User: The target is the bacterial ATP-dependent Clp protease adapter protein ClpS.

Target sequence: MTEEKSNQQVQTDVEIKEPSRYNVLFMNDDYTPIDFVQSLLVDIFYHKPDDSEELAKLIHEKGKAIVGTYTYEVAEQKSIESTTMARSAGHPLQVTIEQE

Starting nanobody, numbered sequentially along its chain: QVQLQESGGGSVQPGGSLTLSCAASGYTDSIIIMGWFRQAPGKENEGVAAILKRSGYTTYADSVKGRFTISRDNAKDTVYLRMNSLKPEDTAIYYCASNGFNFNLRGEWDYWGQGTQVTVSS

Structure prediction before any mutation:
């Protein structure tokens, strides 16, 4: 018996429950410029400029911060966009996803 | 789809100025980055400048820093390239491009205009 597709989960619950949510995190590093981080927060995550400045400070002070919470597909796309832009600009910014 | 239309090219003397415009149309809400590239005769295409639409964050090729300025007017879905102190080596076809995820002016970009000629000669 087992387990499989145990429901659970799955099909019956989907009709009522909201989809799982995923956090996108930016990790601090010593090389990625803070103004570049702020530009991603504005252009990809749609934060207002003042909020992006505070969030960038939080990333620096705490080592990481959640920059947005989305469904898995949206979180994945925004993580890919952020990483692609960072690497093309020569920055090692690490972007990760974790379930809320 | 996004369409890009450049304008403002022409002939000028060395030391002169020109401003290029690039108007975007179609599904412009999808645009994150717009930029300018140029190709001189016998040379490879090179990036000139780029701007992030929402933040206004910019980058420039070293060869044009201090002489060229990229700006945008989001209400018109238009970007501009103000070119000052023009030199003969700036002679090229200038292309507008958008929706790349490579900010360093060397990436593959999704949409391109048809180009506008800039000629700088004595």
């Amino acid at each position: 018996m087992t387990e499989e597709k145990s429901n659970q989960q799955v099909q019956t619950d989907v009709e009522i429950k909201e989809p799982s949510r995923y956090n996108v995190l930016f990790m601090n590093d010593d090389y990625t410029p803070i103004d570049f981080v702020q530009s991603l927060l504005v252009d990809i995550f749609y934060h207002k400029p003042d909020d992006s400045e505070e969030l960038a400070k939080l990333i620096h002070e705490k080592g990481k911060a959640i920059v947005g919470t989305y469904t898995y597909e949206v979180a994945e796309q925004k993580s890919i966009e952020s990483t692609t832009m960072a690497r093309s600009a020569g920055h090692p910014l690490q972007v990760t996803i974790e379930q809320e | 789809q996004v369409q890009l239309q450049e304008s403002g090219g022409g002939s000028v003397q060395p030391g002169g100025s020109l401003t290029l415009s690039c108007a975007a149309s179609g599904y412009t809400d999808s645009i994150i980055i717009m930029g300018w590239f140029r190709q001189a005769p016998g040379k490879e295409n090179e990036g000139v400048a780029a701007i992030l639409k929402r933040s206004g964050y910019t980058t420039y090729a070293d060869s044009v820093k201090g002489r060229f300025t990229i700006s945008r007017d989001n209400a018109k879905d238009t970007v501009y390239l103000r070119m000052n102190s023009l030199k003969p080596e700036d002679t090229a076809i200038y292309y507008c491009a958008s929706n790349g995820f490579n900010f360093n002016l060397r990436g593959e970009w999704d949409y391109w205009g048809q180009g506008t000629q800039v000629t700088v000669s004595s």

Model: All structures and effects on binding described here come from computational prediction, and none from a laboratory measurement.

User: The first step changes S to G at position 55, in the binder's CDR2 loop. The serine rests against target S39 and V42, and hydrogen bonds to target D43 through both backbone and side chain. Does this edit favour or disfavour binding?

Model: It is predicted to disfavour binding strongly, so the starting design remains the current lead. The variant has no reliable placement on ClpS. Glycine removes the hydroxyl that bonds to D43 and makes the backbone more flexible, either of which could unsettle the loop.

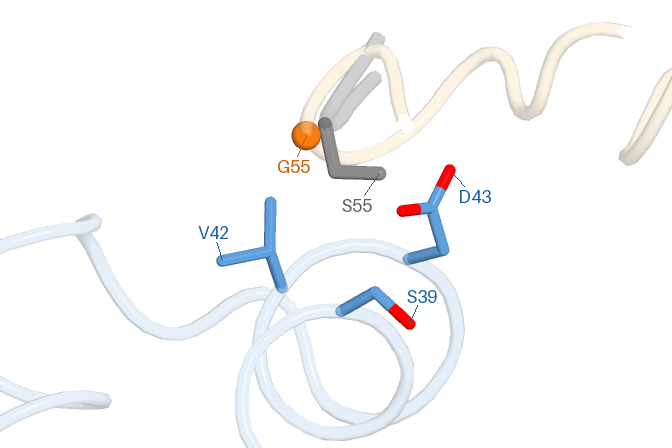
S to G at position 55, overlaid on the earlier pose, with the old side chain gray, the new residue orange and target S39, V42 and D43 blue. Each close-up shows one of several predicted models, with close polar atoms joined by dashes; the text goes by what most predictions agree on, which may be fewer bonds.

User: With S to R at position 55, replacing that same serine beside target D43, would the binder hold on more firmly?

Model: No, far less firmly, according to the prediction, and the edit is dropped. No convincing bound arrangement emerges. Arginine could in principle pair with an aspartate, but it is probably too large for a spot so close to the target helix.

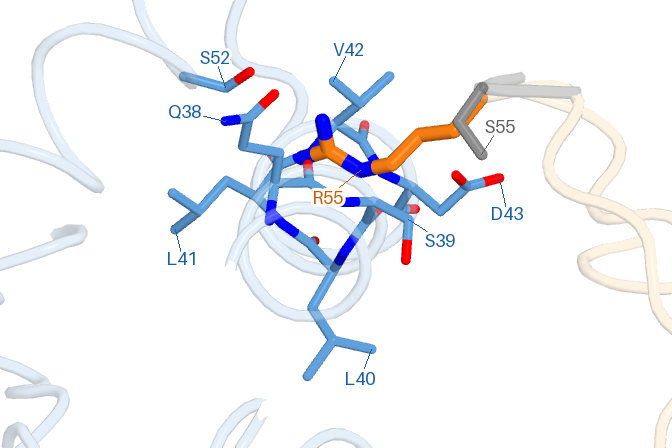
S to R at position 55, overlaid on the earlier pose, near target residues including S39, V42 and D43.

User: Next is G to R at position 100, in CDR3, where the glycine makes no consistent contact with the target. Is this variant likely to gain or lose affinity?

Model: It is predicted to gain a great deal, and it becomes the current lead. The new R100 forms a salt bridge with target E81. The likely benefit is that a long, positive side chain reaches an acidic residue from a previously idle position, without giving up an existing contact.

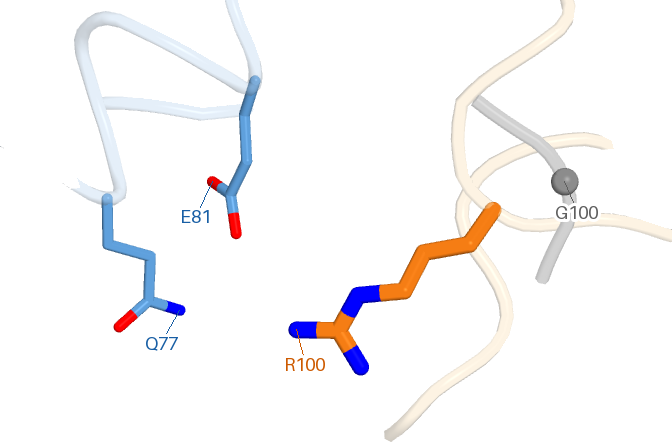
G to R at position 100, with target Q77 and E81.

User: In the current lead, L52 of CDR2 lies against target D43 and M85. Does L to I at position 52 reduce binding?

Model: Yes, predicted binding falls sharply, so leucine stays. The variant cannot be placed on the target with confidence. The two side chains are the same size, which points to shape: isoleucine branches right next to the backbone and may fit poorly here.

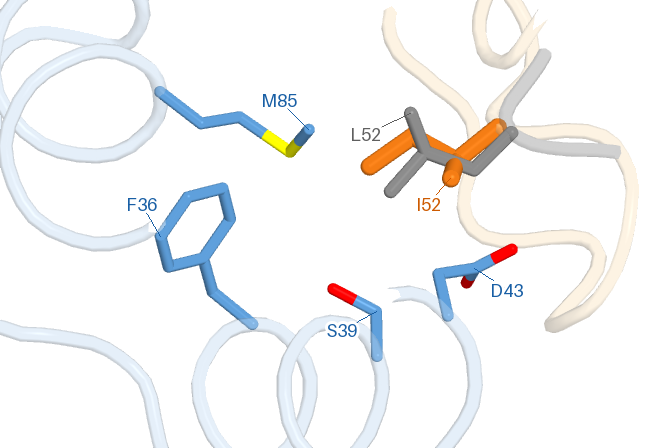
L to I at position 52, with target F36, S39, D43 and M85.

User: F101 in CDR3 touches target E81 and T84, and its backbone hydrogen bonds to target S88. Does F to K at position 101 make the binder stickier?

Model: No, it is modelled as much less sticky, and the current lead stands. There is no dependable complex to read contacts from. Although E81 offers an opposite charge, lysine probably cannot replace the nonpolar surface that phenylalanine lays against this helix.

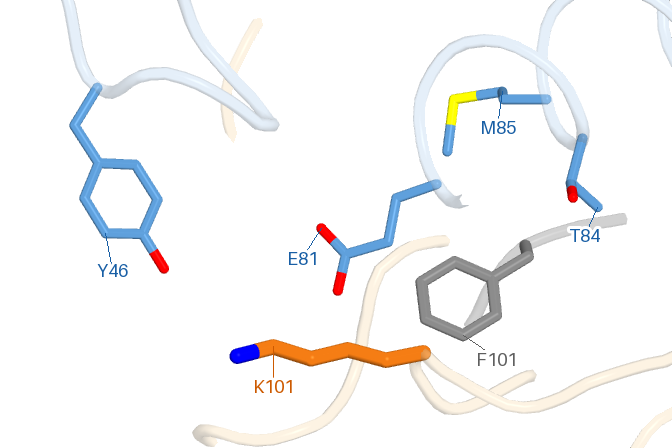
F to K at position 101, overlaid on the earlier pose, with target Y46, E81, T84 and M85.

User: I33 in CDR1 sits against target M85. How does I to A at position 33 affect binding?

Model: It disfavours binding in the prediction and is not kept. Alanine hardly reaches M85, and the backbone hydrogen bond from binder F101 to target S88 also disappears. Isoleucine's bulk seems to be needed to cover the hydrophobic methionine, and it may help steady CDR3 too.

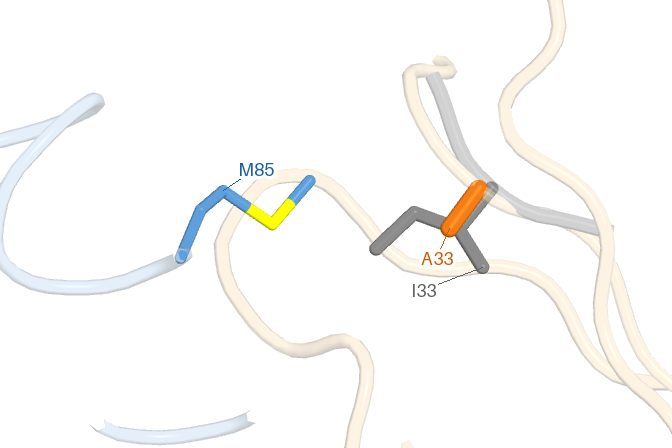
I to A at position 33, with target M85.

User: Would F to D at position 101, replacing the ring that lies on target E81 and T84, give a firmer hold?

Model: No, the expected hold is far weaker, so phenylalanine stays. Aspartate still touches T84 but loses the contact with E81 and the backbone bond to target S88. It is short and negatively charged, so poor coverage and repulsion from E81 are both plausible causes.

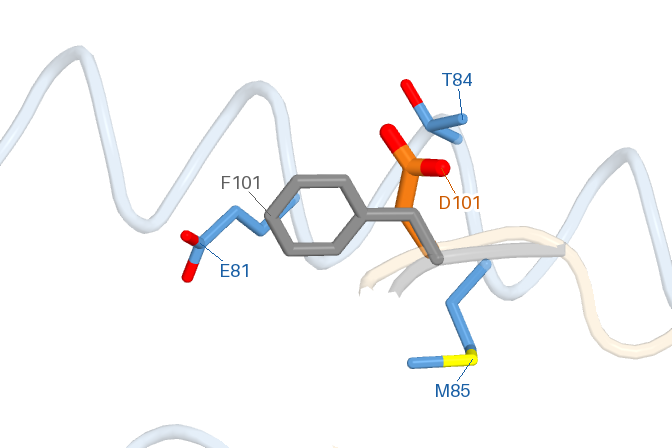
F to D at position 101, with target E81, T84 and M85.

User: R54 in CDR2 contacts target V42, D43 and Y46. It hydrogen bonds to the backbone of V42, while its own backbone bonds to D43. Is R to Y at position 54 likely to gain or lose affinity?

Model: Likely neither: predicted affinity is about level, and the current lead keeps arginine. Tyrosine retains the backbone bond to D43 and rests on D43 and Y46, but lets go of V42. Elsewhere, binder K53 gains a backbone bond to D43, while binder F101 loses its bond to target S88. These changes may roughly cancel, and the arginine's charge appears dispensable.

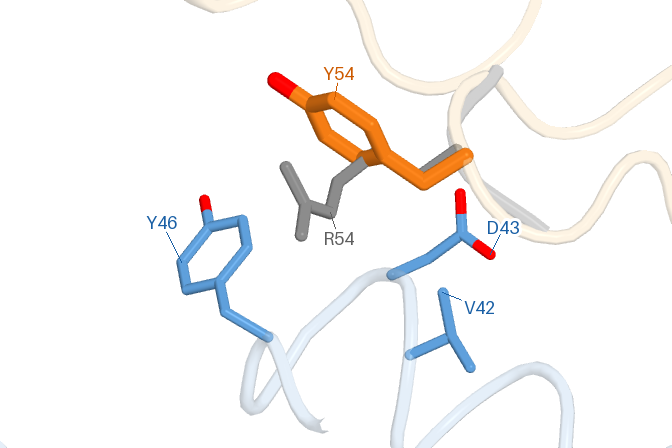
R to Y at position 54, with target V42, D43 and Y46.

User: Binder S55 touches target S39 and V42 and offers its hydroxyl to target D43. Does S to Y at position 55 reduce binding?

Model: Yes, computed binding drops steeply, and serine is retained. Tyrosine spreads over target D35, Q38, S39 and V42 and keeps the backbone bond to D43. However, the side chain bond to D43 is gone, as is the contact between binder L52 and D43. Together with glycine and arginine, this suggests that the site needs a small residue with a hydroxyl close to the backbone.

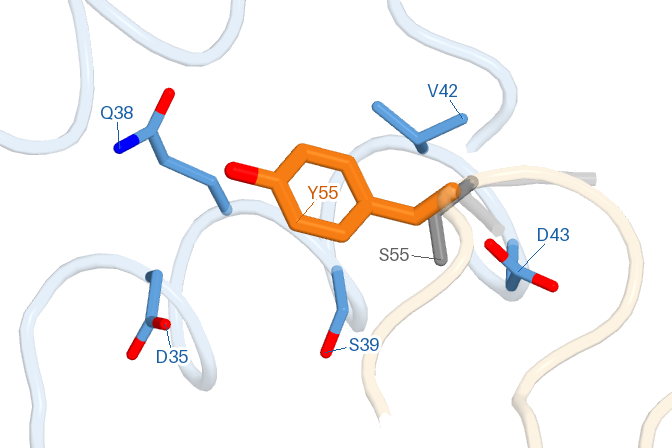
S to Y at position 55, with target D35, Q38, S39, V42 and D43.

User: Does L to P at position 52, replacing the leucine against target D43 and M85, make the binder stickier?

Model: No, far less sticky by prediction, so the edit is discarded. How this variant would sit on ClpS is left uncertain. Proline has little reach, restricts the backbone and lacks an amide hydrogen, so it may distort CDR2 as well as give up leucine's contacts.

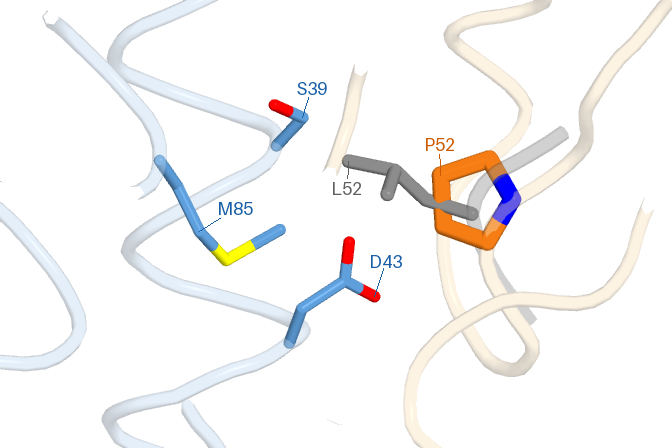
L to P at position 52, with target S39, D43 and M85.

User: The next step is F to L at position 101. The phenylalanine meets target E81 and T84, with a backbone bond to target S88. Is the edit favourable or unfavourable?

Model: It is predicted to favour binding, and it joins R100 in the current lead. Leucine preserves those same interactions, while binder N104 no longer nestles against S88. The contacts do not explain the gain, though a smaller nonpolar side chain may settle more easily against the helix.

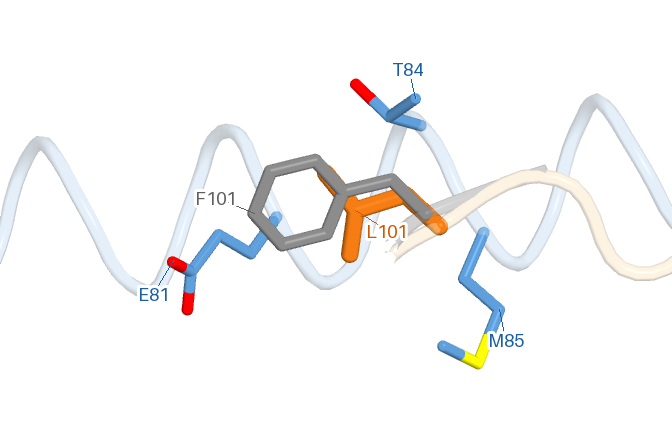
F to L at position 101, with target E81, T84 and M85.

User: Y57 in CDR2 lies across target D35, F36 and S39. With Y to M at position 57, would the binder grip more firmly?

Model: No, much less firmly in the prediction, so tyrosine stays. No trustworthy binding geometry is found. The broad, rigid ring probably supports the interface around F36 in a way that a thin, flexible methionine cannot.

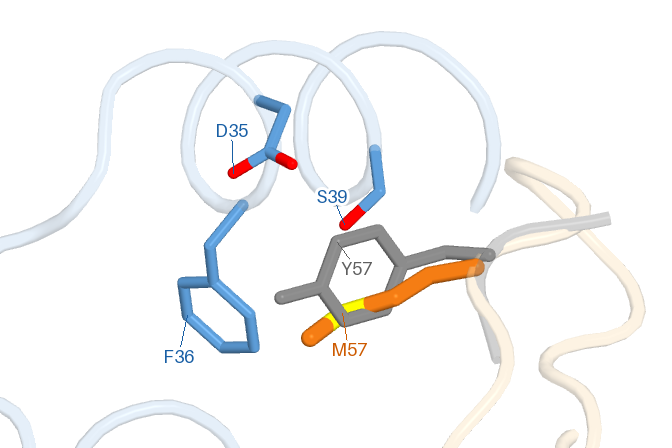
Y to M at position 57, overlaid on the earlier pose, with target D35, F36 and S39.

User: Consider L to M at position 52, where leucine contacts target D43 and M85. Should affinity rise or fall?

Model: It is expected to rise, and this variant becomes the current lead, carrying R100 and L101 with it. Methionine keeps D43 and M85 and also reaches target F36 and S39. Its unbranched, flexible chain seems to extend further along the surface where the two target helices meet.

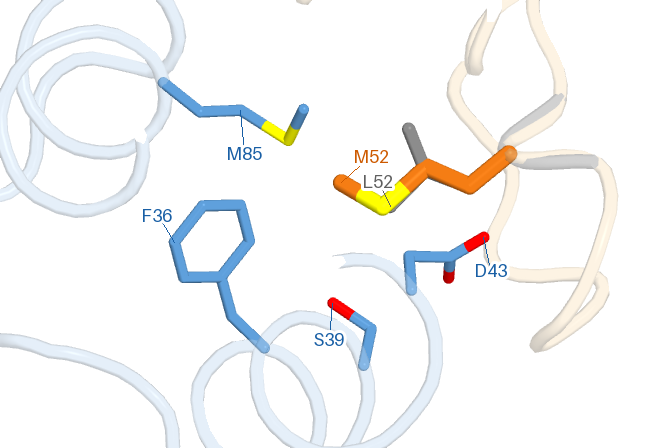
L to M at position 52, with target F36, S39, D43 and M85.

User: Binder L101 rests on target E81 and T84 and bonds through its backbone to target S88. Does L to Y at position 101 reduce binding?

Model: Yes, it reduces modelled binding, and leucine is kept. Tyrosine still touches E81 and T84 and adds a hydrogen bond to E81, but the backbone bond to S88 is lost. The larger ring may shift the loop, costing more than the new bond returns.

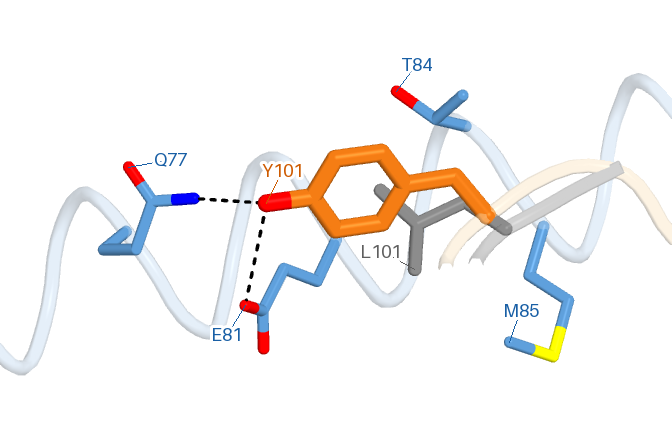
L to Y at position 101, with target Q77, E81, T84 and M85.

User: Binder M52 spans target F36, S39, D43 and M85. Is the binder stickier with M to Y at position 52?

Model: No, it is predicted to be much less sticky, so methionine stays. The variant finds no well-defined position on the target. A bulky, rigid ring probably cannot fit a space that accommodates leucine or methionine.

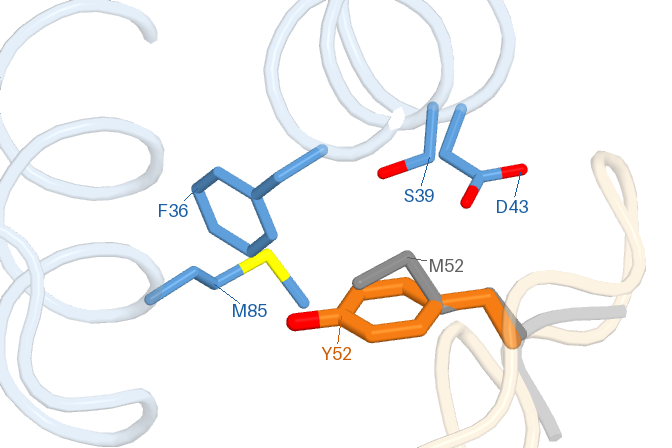
M to Y at position 52, with target F36, S39, D43 and M85.

User: In the current lead, I32 of CDR1 leans on target D43 and M85. Does I to V at position 32 favour or disfavour binding?

Model: It disfavours predicted binding, and isoleucine remains. Valine only grazes D43 and M85. It is just one carbon smaller, but that extra reach appears to matter for a snug fit.

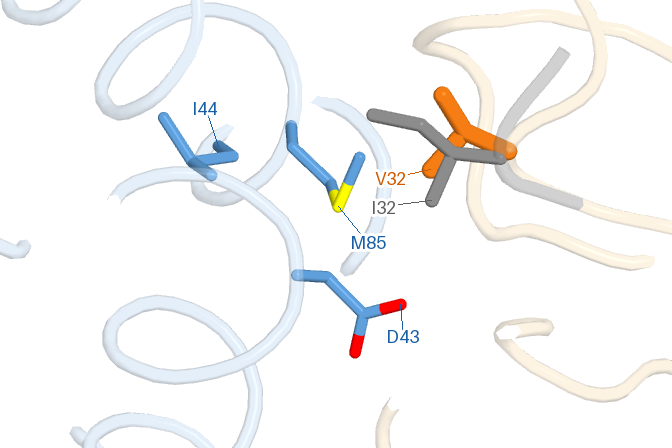
I to V at position 32, with target D43, I44 and M85.

User: K53 in CDR2 only brushes target D43. Would K to R at position 53 tighten the hold?

Model: No, the computed hold is about as firm as before, and the current lead is unchanged. Arginine also makes only glancing contact with D43. Exchanging one positive side chain for another probably matters little when neither engages the target closely.

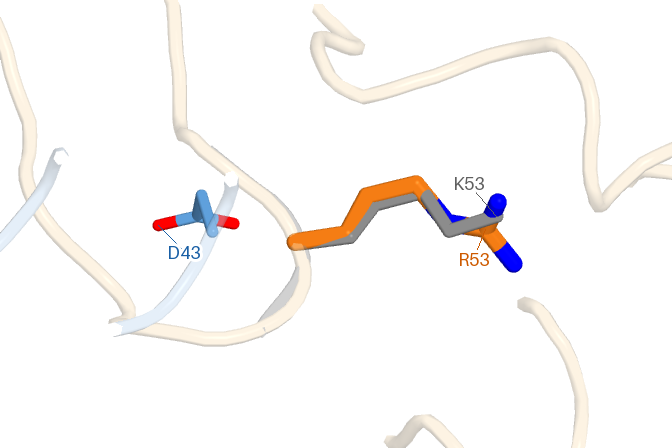
K to R at position 53, with target D43.

User: Take L to E at position 101, replacing the leucine that touches target E81 and T84 and bonds to target S88. Is a gain or a loss of affinity likely?

Model: A large loss is predicted, so the edit is set aside. Glutamate keeps only the contact with T84, and binder I32 also comes away from target D43 and M85. As with aspartate, a negative charge near E81 is the likely trouble, and here the disturbance seems to spread to CDR1.

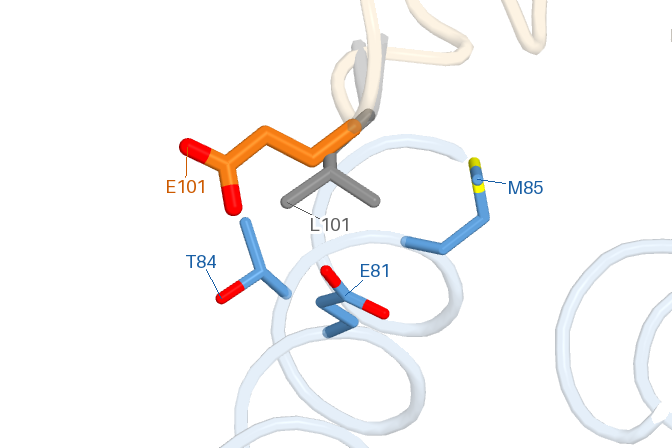
L to E at position 101, with target E81, T84 and M85.

User: Which design comes out best overall?

Model: It is the one combining G to R at position 100, F to L at position 101 and L to M at position 52. It is predicted to bind far better than the starting nanobody, and its interface is modelled with confidence.

Final sequence: QVQLQESGGGSVQPGGSLTLSCAASGYTDSIIIMGWFRQAPGKENEGVAAIMKRSGYTTYADSVKGRFTISRDNAKDTVYLRMNSLKPEDTAIYYCASNRLNFNLRGEWDYWGQGTQVTVSS

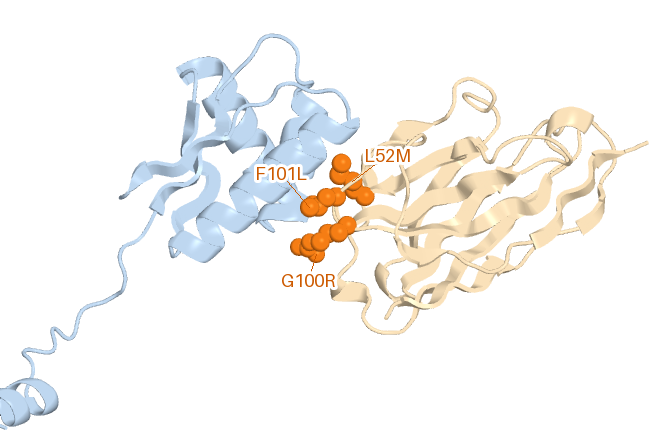
The whole final complex, with the target pale blue, the binder pale orange and the side chains that differ from the start as orange spheres.

User: What does this target want from a binder?

Model: The predictions favour a binder that bridges two ClpS helices, one bearing F36, S39 and D43, the other E81, T84, M85 and S88. In the middle, they prefer nonpolar side chains with enough reach: binder I32, I33 and M52 all meet target M85, and the flexible M52 extends to target F36 and S39.

Along the first helix, they favour a small serine at binder position 55, hydrogen bonded to target D43, and an aromatic ring at position 57 against target F36. Binder position 54 bonds to D43 through its backbone and accepts arginine or tyrosine, while position 53 accepts lysine or arginine.

Along the second, they favour arginine at binder position 100 to pair with target E81, and a medium-sized nonpolar residue, leucine, at 101. Target S88 anchors CDR3 through hydrogen bonds with the backbones of binder L101 and F103 and the side chain of N104.

The edits to avoid, on these predictions, are either charge or a tyrosine at 101, shorter side chains at 32 and 33, glycine or bulky residues at 55, methionine at 57, and isoleucine, proline or tyrosine at 52.